Swapping side chains in an antibody against a Nitrobacter protein

The target is a DUF2171 domain-containing protein from Nitrobacter, possibly a single domain of it: MSEIRERMKVVDKHGAEVGIVDEVEGDRIKLEQGSDNQHHYVDKQLVAEVAGSTVKLSVEAKEVKRR

The starting antibody Fv, with VH and VL each numbered sequentially: VH: QVQLPESGPRLVKPSETLSLTCSVSGESITTRRADWTWIRQHPGKGLEWIGNISRKGNAYYSPSLKTRLTISIDTSKNQFYLRLNSATAADTAVYYCARFSRLVVNPRRSTYAMDVWGQGTTVTVSS VL: DIVMTQSPLSLPVTPGEPASISCRSSQSLSVPGLWIYLDWYLQKPGQSPQLLIYLASNRASGVPDRFSGSGSGTYFTLKISRVEAEDVGVYYCMQDWQEPSTFGQGTKVEIK

Structure prediction before any mutation:
Amino acid sequence: MSEIRERMKVVDKHGAEVGIVDEVEGDRIKLEQGSDNQHHYVDKQLVAEVAGSTVKLSVEAKEVKRR
Amino acid sequence: QVQLPESGPRLVKPSETLSLTCSVSGESITTRRADWTWIRQHPGKGLEWIGNISRKGNAYYSPSLKTRLTISIDTSKNQFYLRLNSATAADTAVYYCARFSRLVVNPRRSTYAMDVWGQGTTVTVSS
Amino acid sequence: DIVMTQSPLSLPVTPGEPASISCRSSQSLSVPGLWIYLDWYLQKPGQSPQLLIYLASNRASGVPDRFSGSGSGTYFTLKISRVEAEDVGVYYCMQDWQEPSTFGQGTKVEIK
């Protein structure tokens, strides 16, 4: 799997924006603060593909926060 | 208003280190909305990305320059720096610093782009 | 490295007429959801570059609506609907799909 780095865009399985990588913390990805001024996290196990500056998840965006 | 003046020696001898400073005014260099970039333009030619340094201090370099290049940041002075070792005539160029900031199209669509540029400083590498 | 190829390299224009500049990348800059990692910059004579268009089609702050960008995949176009004298300069496309970011050769727009 290609290296995930800060400023990469994270999209769900349909291409909808989930967030932008702030940093990788162990087995999860910390996202930049959104409109709620909070950092949200994505489990690296949800990553389906890394291409260019984009991290594509295997699930829809709504499923990310319930984990 | 954000401004990014570049400064440093205008003449560098071959084999010596090319060193430049970008002074950031109008905002903190530690802002979470931006990273900081060096670009150069050779005489009569187009633009070349040199590298950038993230707000976290992580530097990213053009592969062609990586072995000679250091980009660093000093948050207390609100400045970031370019050091290019072992300069040659091929390094003669106008050097620009730029702000690589997050631009929002709508709440679900954003990206980073170089939205503010310095005025540029010419560096000549010559005996 | 992704090679960016602009056409034409020189574009003499008459004020009031439309102008079009193309940019081709050696590999795709697009992801599903129309995330297009292509920007346009303008360098007016004697000035630093300035951001014109980002994500292929979004005008940067202060850019007049006579400028529009389009395209996806490997082919992109910048259009000026009615050229004004202040639009002269060199236009660059740039990809931010992967490092190193790379620019096209530039298209010099000048009044004929």
């Amino acid at each position: 799997m290609s290296e995930i780095r800060e400023r990469m865009k994270v999209v769900d399985k349909h291409g909808a924006e989930v967030g932008i990588v702030d940093e990788v913390e162990g087995d999860r990805i910390k996202l930049e603060q959104g409109s709620d001024n909070q950092h949200h996290y994505v489990d690296k196990q949800l990553v389906a593909e890394v291409a260019g500056s984009t991290v594509k998840l295997s699930v829809e965006a709504k499923e990310v926060k319930r984990r | 208003q954000v401004q990014l003046p570049e400064s440093g020696p205008r003449l560098v001898k071959p084999s010596e280190t090319l060193s430049l400073t970008c002074s950031v005014s109008g905002e903190s260099i530690t802002t979470r909305r931006a990273d900081w970039t060096w670009i150069r333009q050779h005489p009569g030619k187009g633009l070349e990305w040199i590298g950038n340094i993230s707000r976290k201090g992580n530097a990213y370099y053009s592969p062609s320059l990586k072995t000679r290049l250091t980009i660093s940041i000093d948050t207390s002075k609100n400045q970031f720096y370019l050091r290019l070792n072992s300069a040659t005539a091929a390094d003669t160029a106008v050097y620009y610093c730029a702000r690589f900031s997050r631009l929002v199209v709508n709440p679900r669509r954003s990206t980073y782009a170089m939205d503010v540029w310095g005025q540029g400083t010419t560096v000549t590498v010559s005996s | 490295d992704i090679v960016m190829t602009q056409s034409p390299l020189s574009l003499p224009v008459t004020p009031g007429e439309p102008a079009s500049i193309s940019c081709r990348s050696s590999q795709s800059l697009s992801v599903p959801g129309l995330w297009i990692y292509l920007d346009w910059y303008l360098q007016k004579p004697g000035q630093s570059p300035q951001l014109l268009i980002y994500l292929a089609s979004n005008r940067a702050s202060g850019v007049p609506d006579r400028f529009s960008g389009s395209g996806s995949g490997t082919y992109f176009t910048l259009k000026i609907s009615r050229v004004e004298a202040e639009d002269v300069g060199v236009y660059y496309c740039m990809q931010d799909w992967q490092e190193p970011s790379t620019f096209g050769q530039g298209t010099k727009v000048e009044i004929k």

All the structures and binding effects described here are computed, and none has been measured.

Q: What happens with K to N at position 56 and R to Y at 102 in VH, plus W to Y at 35 and W to Q at 97 in VL?

A: The candidate is predicted to be very damaging, and no reliable complex emerges. Originally, VH K56 forms a salt bridge with target D22, and VH R102 with target E17 and E32. VL W35 covers target K9, V11 and E17, while VL W97 rests on target A51 and G52. Losing both charge pairing and broad rings probably costs too much.

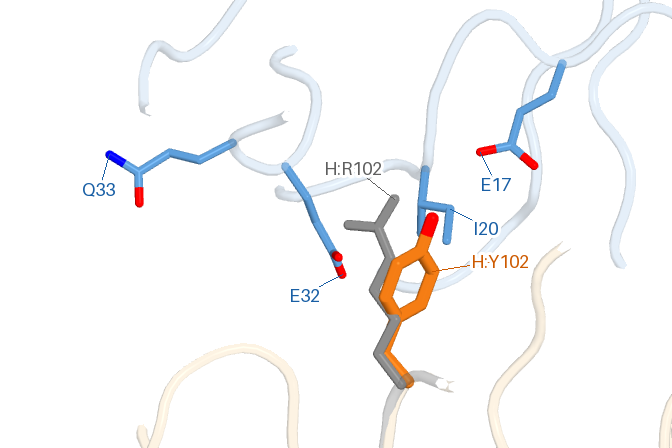
R to Y at VH 102, overlaid on the starting pose near target E17, I20, E32 and Q33, with the old side chain gray, the new one orange and target residues blue. In every panel, a dashed line is a polar contact in that particular model; the discussion ignores those that don't recur across predictions.

Q: How about Y to W at position 112 in VH and W to L at 97 in VL?

A: This pair badly underperforms the start in silico, and its placement is uncertain. Tryptophan may crowd the spot where VH Y112 meets target R7. Leucine may be a poor substitute for a flat ring against target A51 and G52.

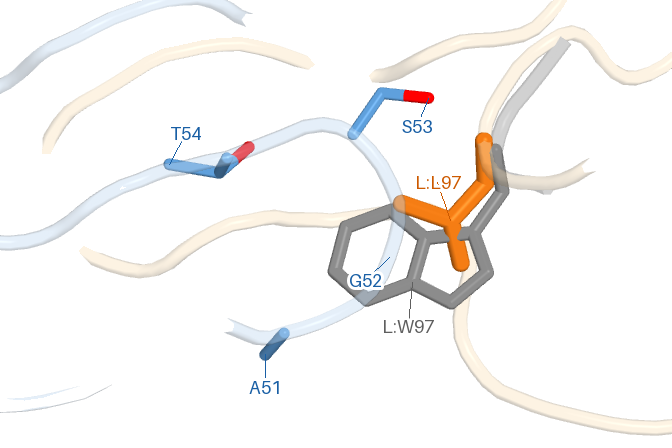
W to L at VL 97, overlaid on the starting pose beside target A51, G52, S53 and T54.

Q: What comes of D to A at position 35 and R to G at 108, both in VH?

A: These swaps are predicted to be highly advantageous, giving a new best design so far. VH A35 gives up a salt bridge with target R7 but still lies against it. VH N52 gains a hydrogen bond to that arginine, and VH R33 gains one to the backbone of target Q33. VH 108 only grazes target E17 either way. Smaller side chains may let the loops settle better, though neither swap can claim the gain alone.

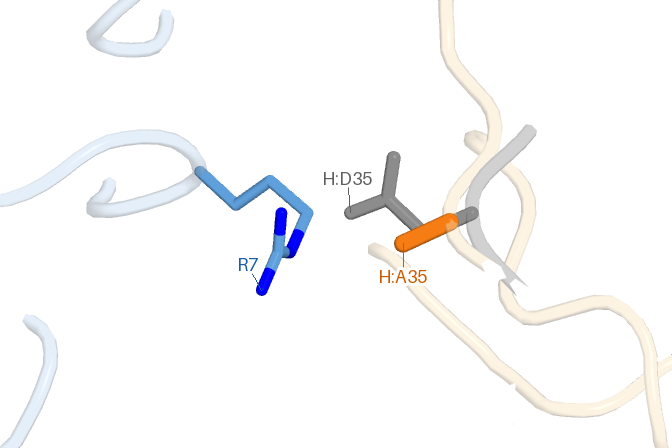
D to A at VH 35, beside target R7.

Q: With those swaps kept, what about S to T at position 54, G to L at 108 and S to R at 110 in VH?

A: The combination is predicted to be severely harmful, leaving no dependable pose. VH S54 had hydrogen-bonded to target E6, and VH S110 to target K9 and E17 through its backbone. Arginine near K9 could bring repulsion, and leucine may restrict a turn that glycine allows.

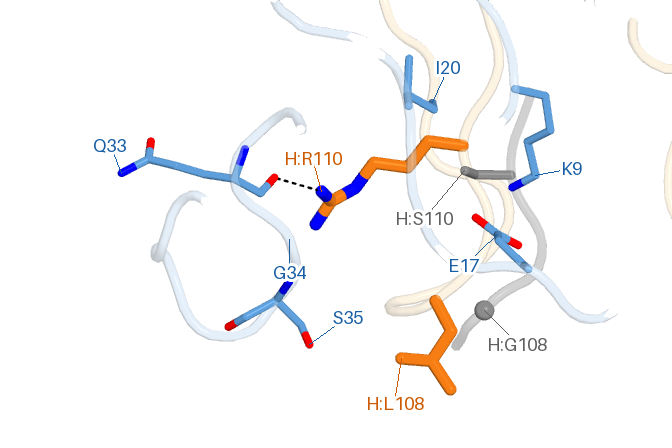
S to R at VH 110 and G to L at VH 108, with target K9, E17, I20 and Q33 to S35.

Q: How does T to E at position 111 in VH fare with E to W at 99 in VL?

A: It underperforms the best design so far by a wide margin in silico. VH E111 gains a salt bridge with target K9, while VL 99 trades its bridge with target R5 for ring contact. Elsewhere, hydrogen bonds from VH R33 to target Q33 and VH Y60 to target E6 disappear, suggesting a wider disturbance.

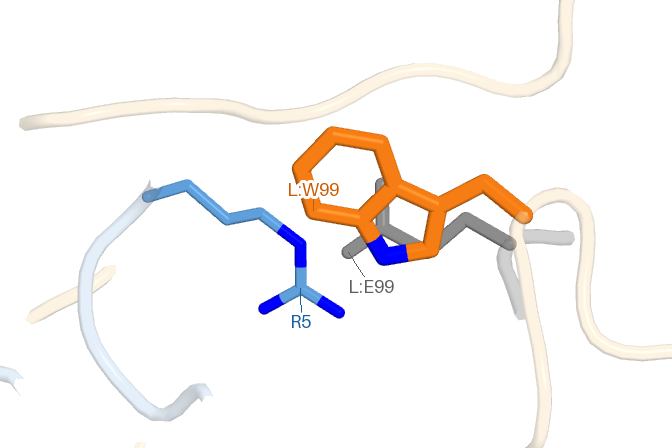
E to W at VL 99, beside target R5.

Q: What about R to L at position 33, A to D at 35 and S to K at 54 in VH?

A: The set is predicted to be very damaging, and the complex is poorly defined. Leucine cannot replace the side-chain bond from VH R33 to target Q33. Lysine complements target E6 in charge, but may be too long for the place VH S54 fills.

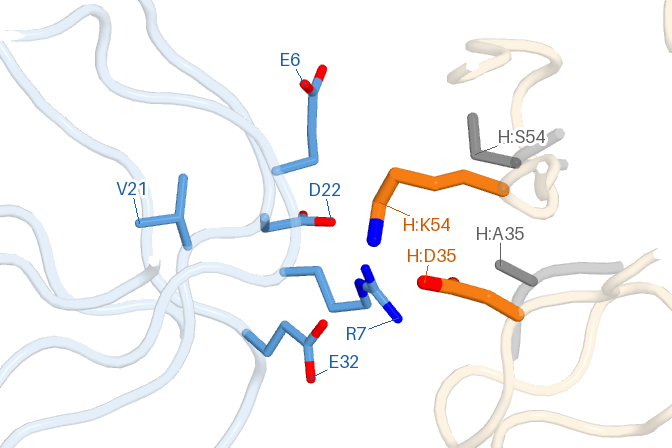
S to K at VH 54 and A to D at VH 35, with target E6, R7, V21, D22 and E32.

Q: What follows from R to K at position 33 and G to R at 108 in VH, with Y to S at 37 and D to Y at 96 in VL?

A: In silico, this candidate heavily underperforms. VH K33 leans on target E32 instead of bonding to Q33, and VL S37 loses tyrosine's hydrogen bond to target T54, presumably for lack of reach. The other two positions stay peripheral. Bonds from VH R32, VH Y60 and VL W35 to the target also vanish.

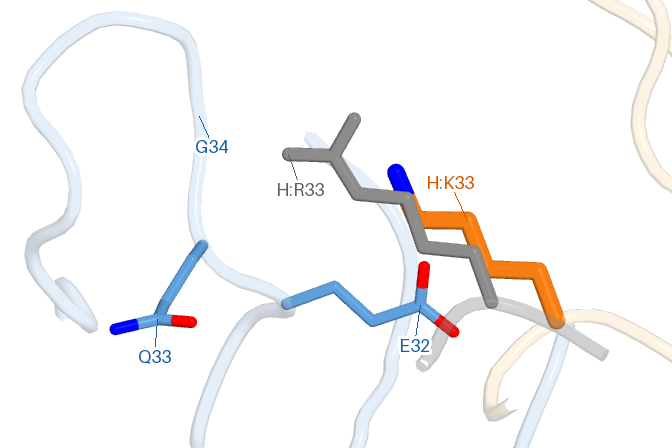
R to K at VH 33, near target E32, Q33 and G34.

Q: And R to N at position 33 and R to A at 109 in VH, with A to F at 60 in VL?

A: Together they are predicted to be helpful, and become the best design so far. The swapped residues explain little: VH N33 drops the bond to target Q33 and only brushes E32, VH 109 stays marginal, and VL 60 makes no lasting contact. The gain may be indirect, since VH R32 now bonds to target N37, and VL Y37 and D96 engage target S53.

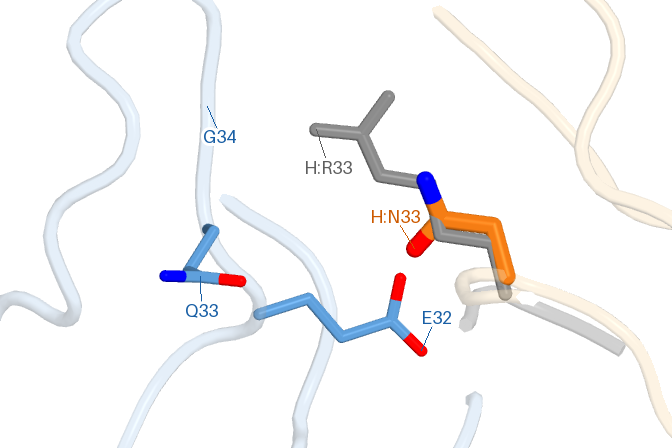
R to N at VH 33, near target E32, Q33 and G34.

Q: On this new base, what do Y to I at position 60 and G to I at 108 in VH do alongside W to F at 35 in VL?

A: They are predicted to be strongly damaging, with no trustworthy pose. VH Y60 had lain against target R5 and E6, hydrogen-bonding to E6. VL W35 had covered target K9 and bonded to the backbone of G15. Neither replacement has a polar group to make those bonds, a plausible cause.

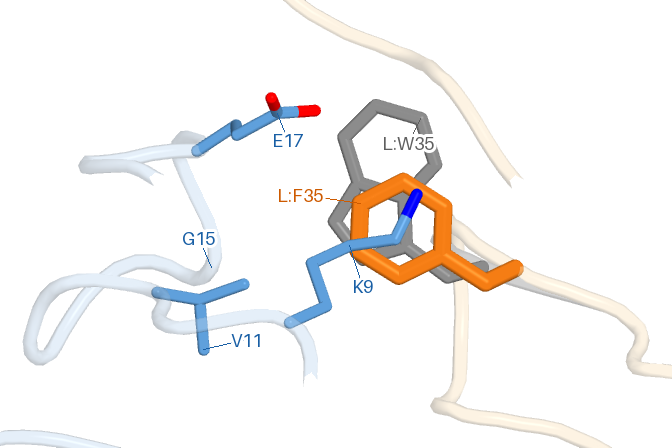
W to F at VL 35, with target K9, V11, G15 and E17.

Q: What is the effect of R to K at position 32 in VH and D to R at 96 in VL?

A: The pair is predicted to be very harmful. VH K32 keeps the bond to target Q33 but loses N37, and VL R96 keeps its backbone bond to target S53. The larger change lies in CDR-H3, where VH R102 releases target E17 and VH S110 loses its backbone bonds to target K9 and E17. That loop may have slipped.

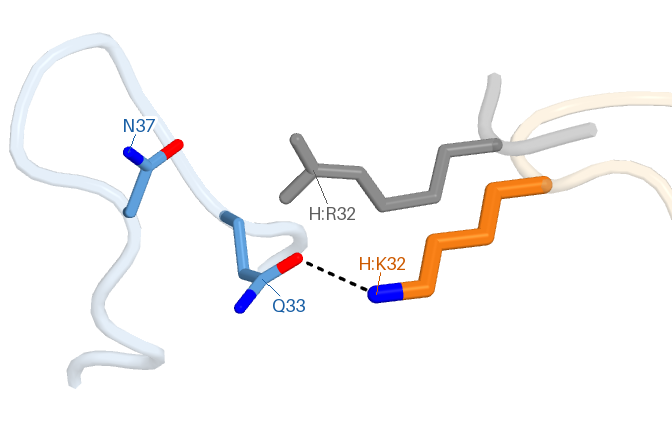
R to K at VH 32, with target Q33 and N37.

Q: How do N to A at position 33, A to D at 35, S to D at 54 and Y to M at 112 work out in VH?

A: They underperform sharply in silico, and the binding pose is unresolved. Aspartate at VH 54 would face the like charge of target E6. Methionine lacks the ring and hydroxyl with which VH Y112 touches target R7 and bonds to E32. Either could contribute.

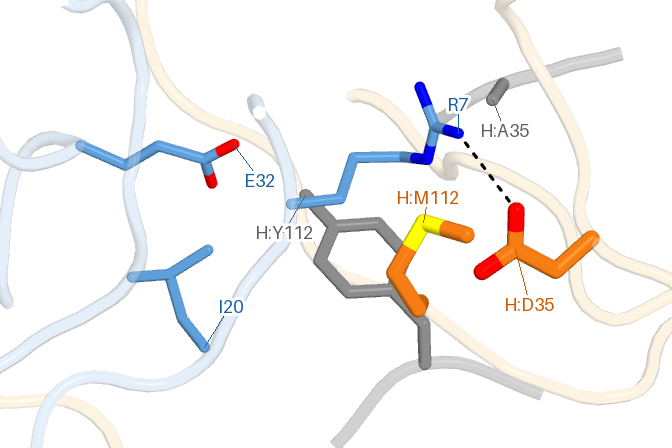
Y to M at VH 112 and A to D at VH 35, with target R7, I20 and E32.

Q: What about L to I at position 34 and E to I at 99 in VL?

A: These swaps are predicted to be tolerated, with no clear gain, so the best design so far stays. VL I34 sits against target G15 as leucine did. VL I99 loses the salt bridge with target R5, which suggests that this bridge is dispensable.

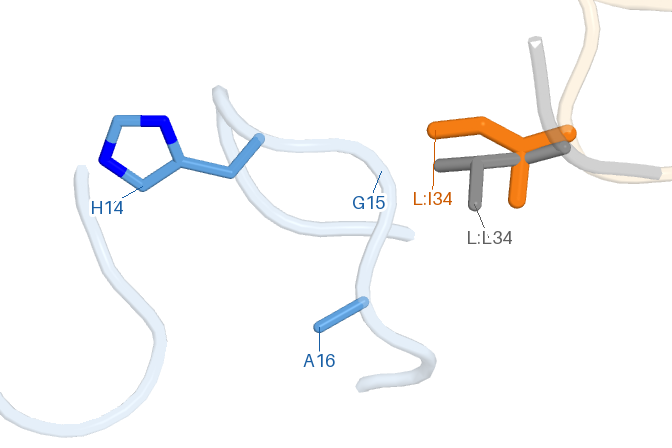
L to I at VL 34, beside target H14, G15 and A16.

Q: What results from N to L at position 52, S to D at 54 and Y to R at 60 in VH, plus Y to K at 37 in VL?

A: The candidate is predicted to be deeply damaging and cannot be placed reliably. All the original residues made hydrogen bonds: VH N52 to target R7, VH S54 and Y60 to target E6, and VL Y37 to target T54. The swaps may also set like charges together, VH D54 near target E6 and VH R60 near target R5.

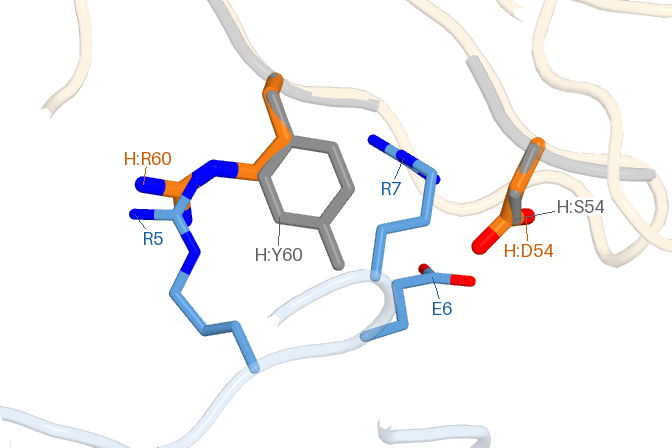
Y to R at VH 60 and S to D at VH 54, overlaid on the earlier pose with target R5, E6 and R7.

Q: How about N to W at position 52 and Y to N at 60 in VH, with D to K at 96 in VL?

A: This is predicted to be harmful, though less severely. VH W52 rests on target E6 instead of bonding to R7, VH N60 hardly reaches target R5, and VL K96 loses the backbone bond to target S53. A new salt bridge from VH K56 to target E23 apparently cannot compensate.

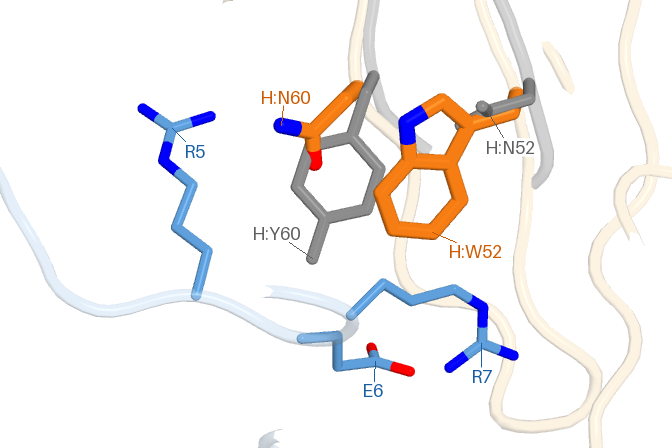
Y to N at VH 60 and N to W at VH 52, with target R5, E6 and R7.

Q: What happens with R to S at position 32, F to W at 100 and Y to F at 112 in VH?

A: The trio underperforms greatly in silico. VH S32 loses arginine's hold on target Q33 and N37. VH W100 still meets target R7, and VH F112 touches target R7 and I20 but has no hydroxyl for E32. With the ring contacts largely preserved, the missing polar bonds are the likelier cause.

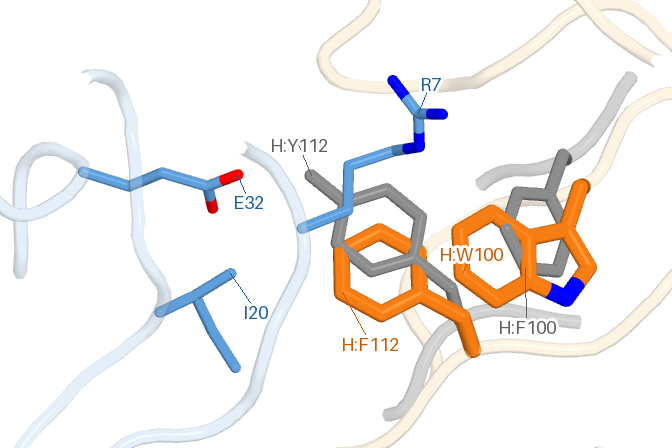
Y to F at VH 112 and F to W at VH 100, with target R7, I20 and E32.

Q: What do Y to I at position 37 and E to A at 99 in VL do?

A: They are predicted to be highly damaging. VL I37 loses the bond to target T54 and most contact with S53, VL A99 loses the bridge to target R5, and VL L34 leaves target G15. Since that bridge was lost harmlessly before, the missing tyrosine is the stronger suspect.

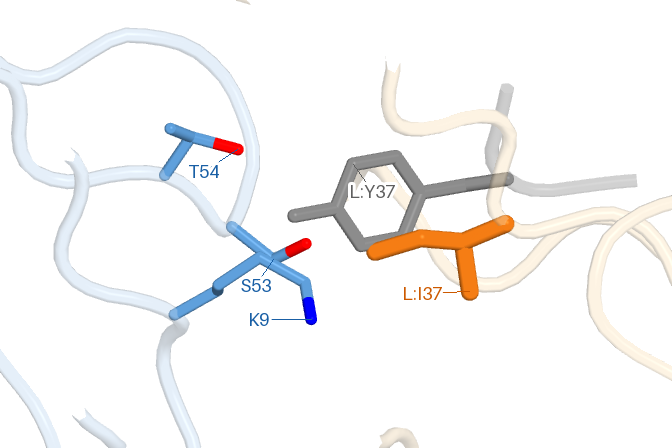
Y to I at VL 37, with target K9, S53 and T54.

Q: How does S to Y at position 110 in VH fare with P to L at 32, L to I at 34 and W to F at 97 in VL?

A: This candidate outperforms the best design so far in silico and replaces it. VH Y110 keeps the backbone bonds to target K9 and E17, trading serine's side-chain bond to E17 for one to the backbone of target S35. VL L32 adds contact with target K56, while VL I34 and F97 preserve their predecessors' contacts. VH R102 lets go of target E17 and VH R32 of target N37, but VH N33 now bonds to target E32. Added reach may help, though no swap is isolated.

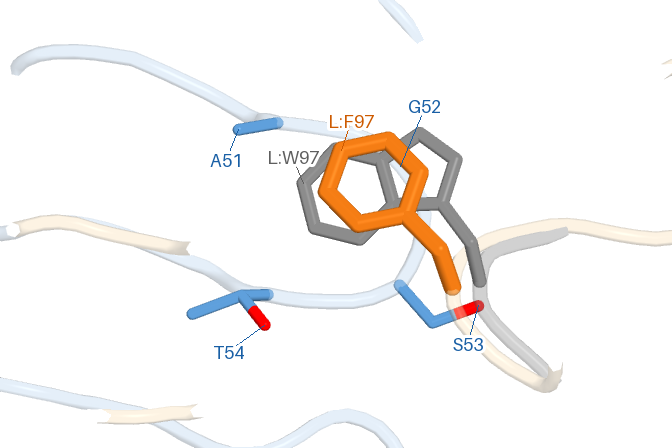
W to F at VL 97, with target A51, G52, S53 and T54.

That candidate is the best overall and far outperforms the start in silico. It carries N33, A35, G108, A109 and Y110 in VH, and L32, I34, F60 and F97 in VL: VH: QVQLPESGPRLVKPSETLSLTCSVSGESITTRNAAWTWIRQHPGKGLEWIGNISRKGNAYYSPSLKTRLTISIDTSKNQFYLRLNSATAADTAVYYCARFSRLVVNPGAYTYAMDVWGQGTTVTVSS VL: DIVMTQSPLSLPVTPGEPASISCRSSQSLSVLGIWIYLDWYLQKPGQSPQLLIYLASNRFSGVPDRFSGSGSGTYFTLKISRVEAEDVGVYYCMQDFQEPSTFGQGTKVEIK

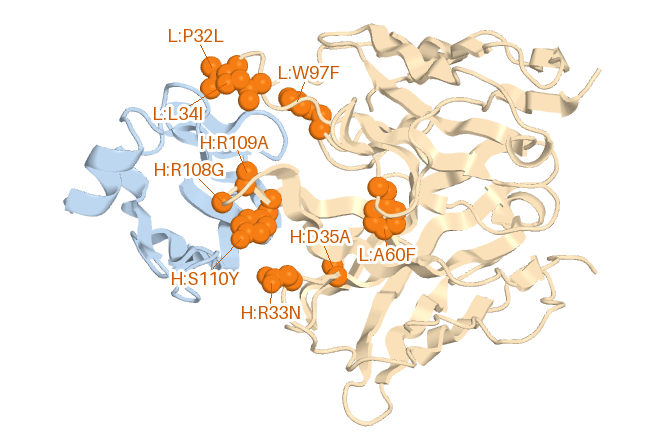
The final complex, with the target pale blue, the binder pale orange and side chains that differ from the start as orange spheres.

Because swaps always came in groups, the lessons for single positions are inferences. Around target R5, E6 and R7, the predictions favor neutral hydrogen-bonding residues at VH 52, 54 and 58, tyrosine at VH 60, a small alanine at VH 35, and aromatic rings at VH 100 and 112, the latter with a hydroxyl for target E32. They favor positive charges at VH 56 and 102, facing target D22 and E32, arginine at VH 32 for target Q33, and a backbone at VH 110 that stays paired with target K9 and E17.

In VL, the predictions favor tryptophan at 35 over target K9, V11 and G15, tyrosine at 37 for target T54, an aromatic at 97 against target A51 and G52, and aliphatic residues at 32 and 34. They argue against stripping the polar groups from the rings at VH 60, VH 112, VL 35 and VL 37, putting charge at VH 54, adding bulk at VH 108, or pursuing a new salt bridge at the expense of the surrounding hydrogen bonds.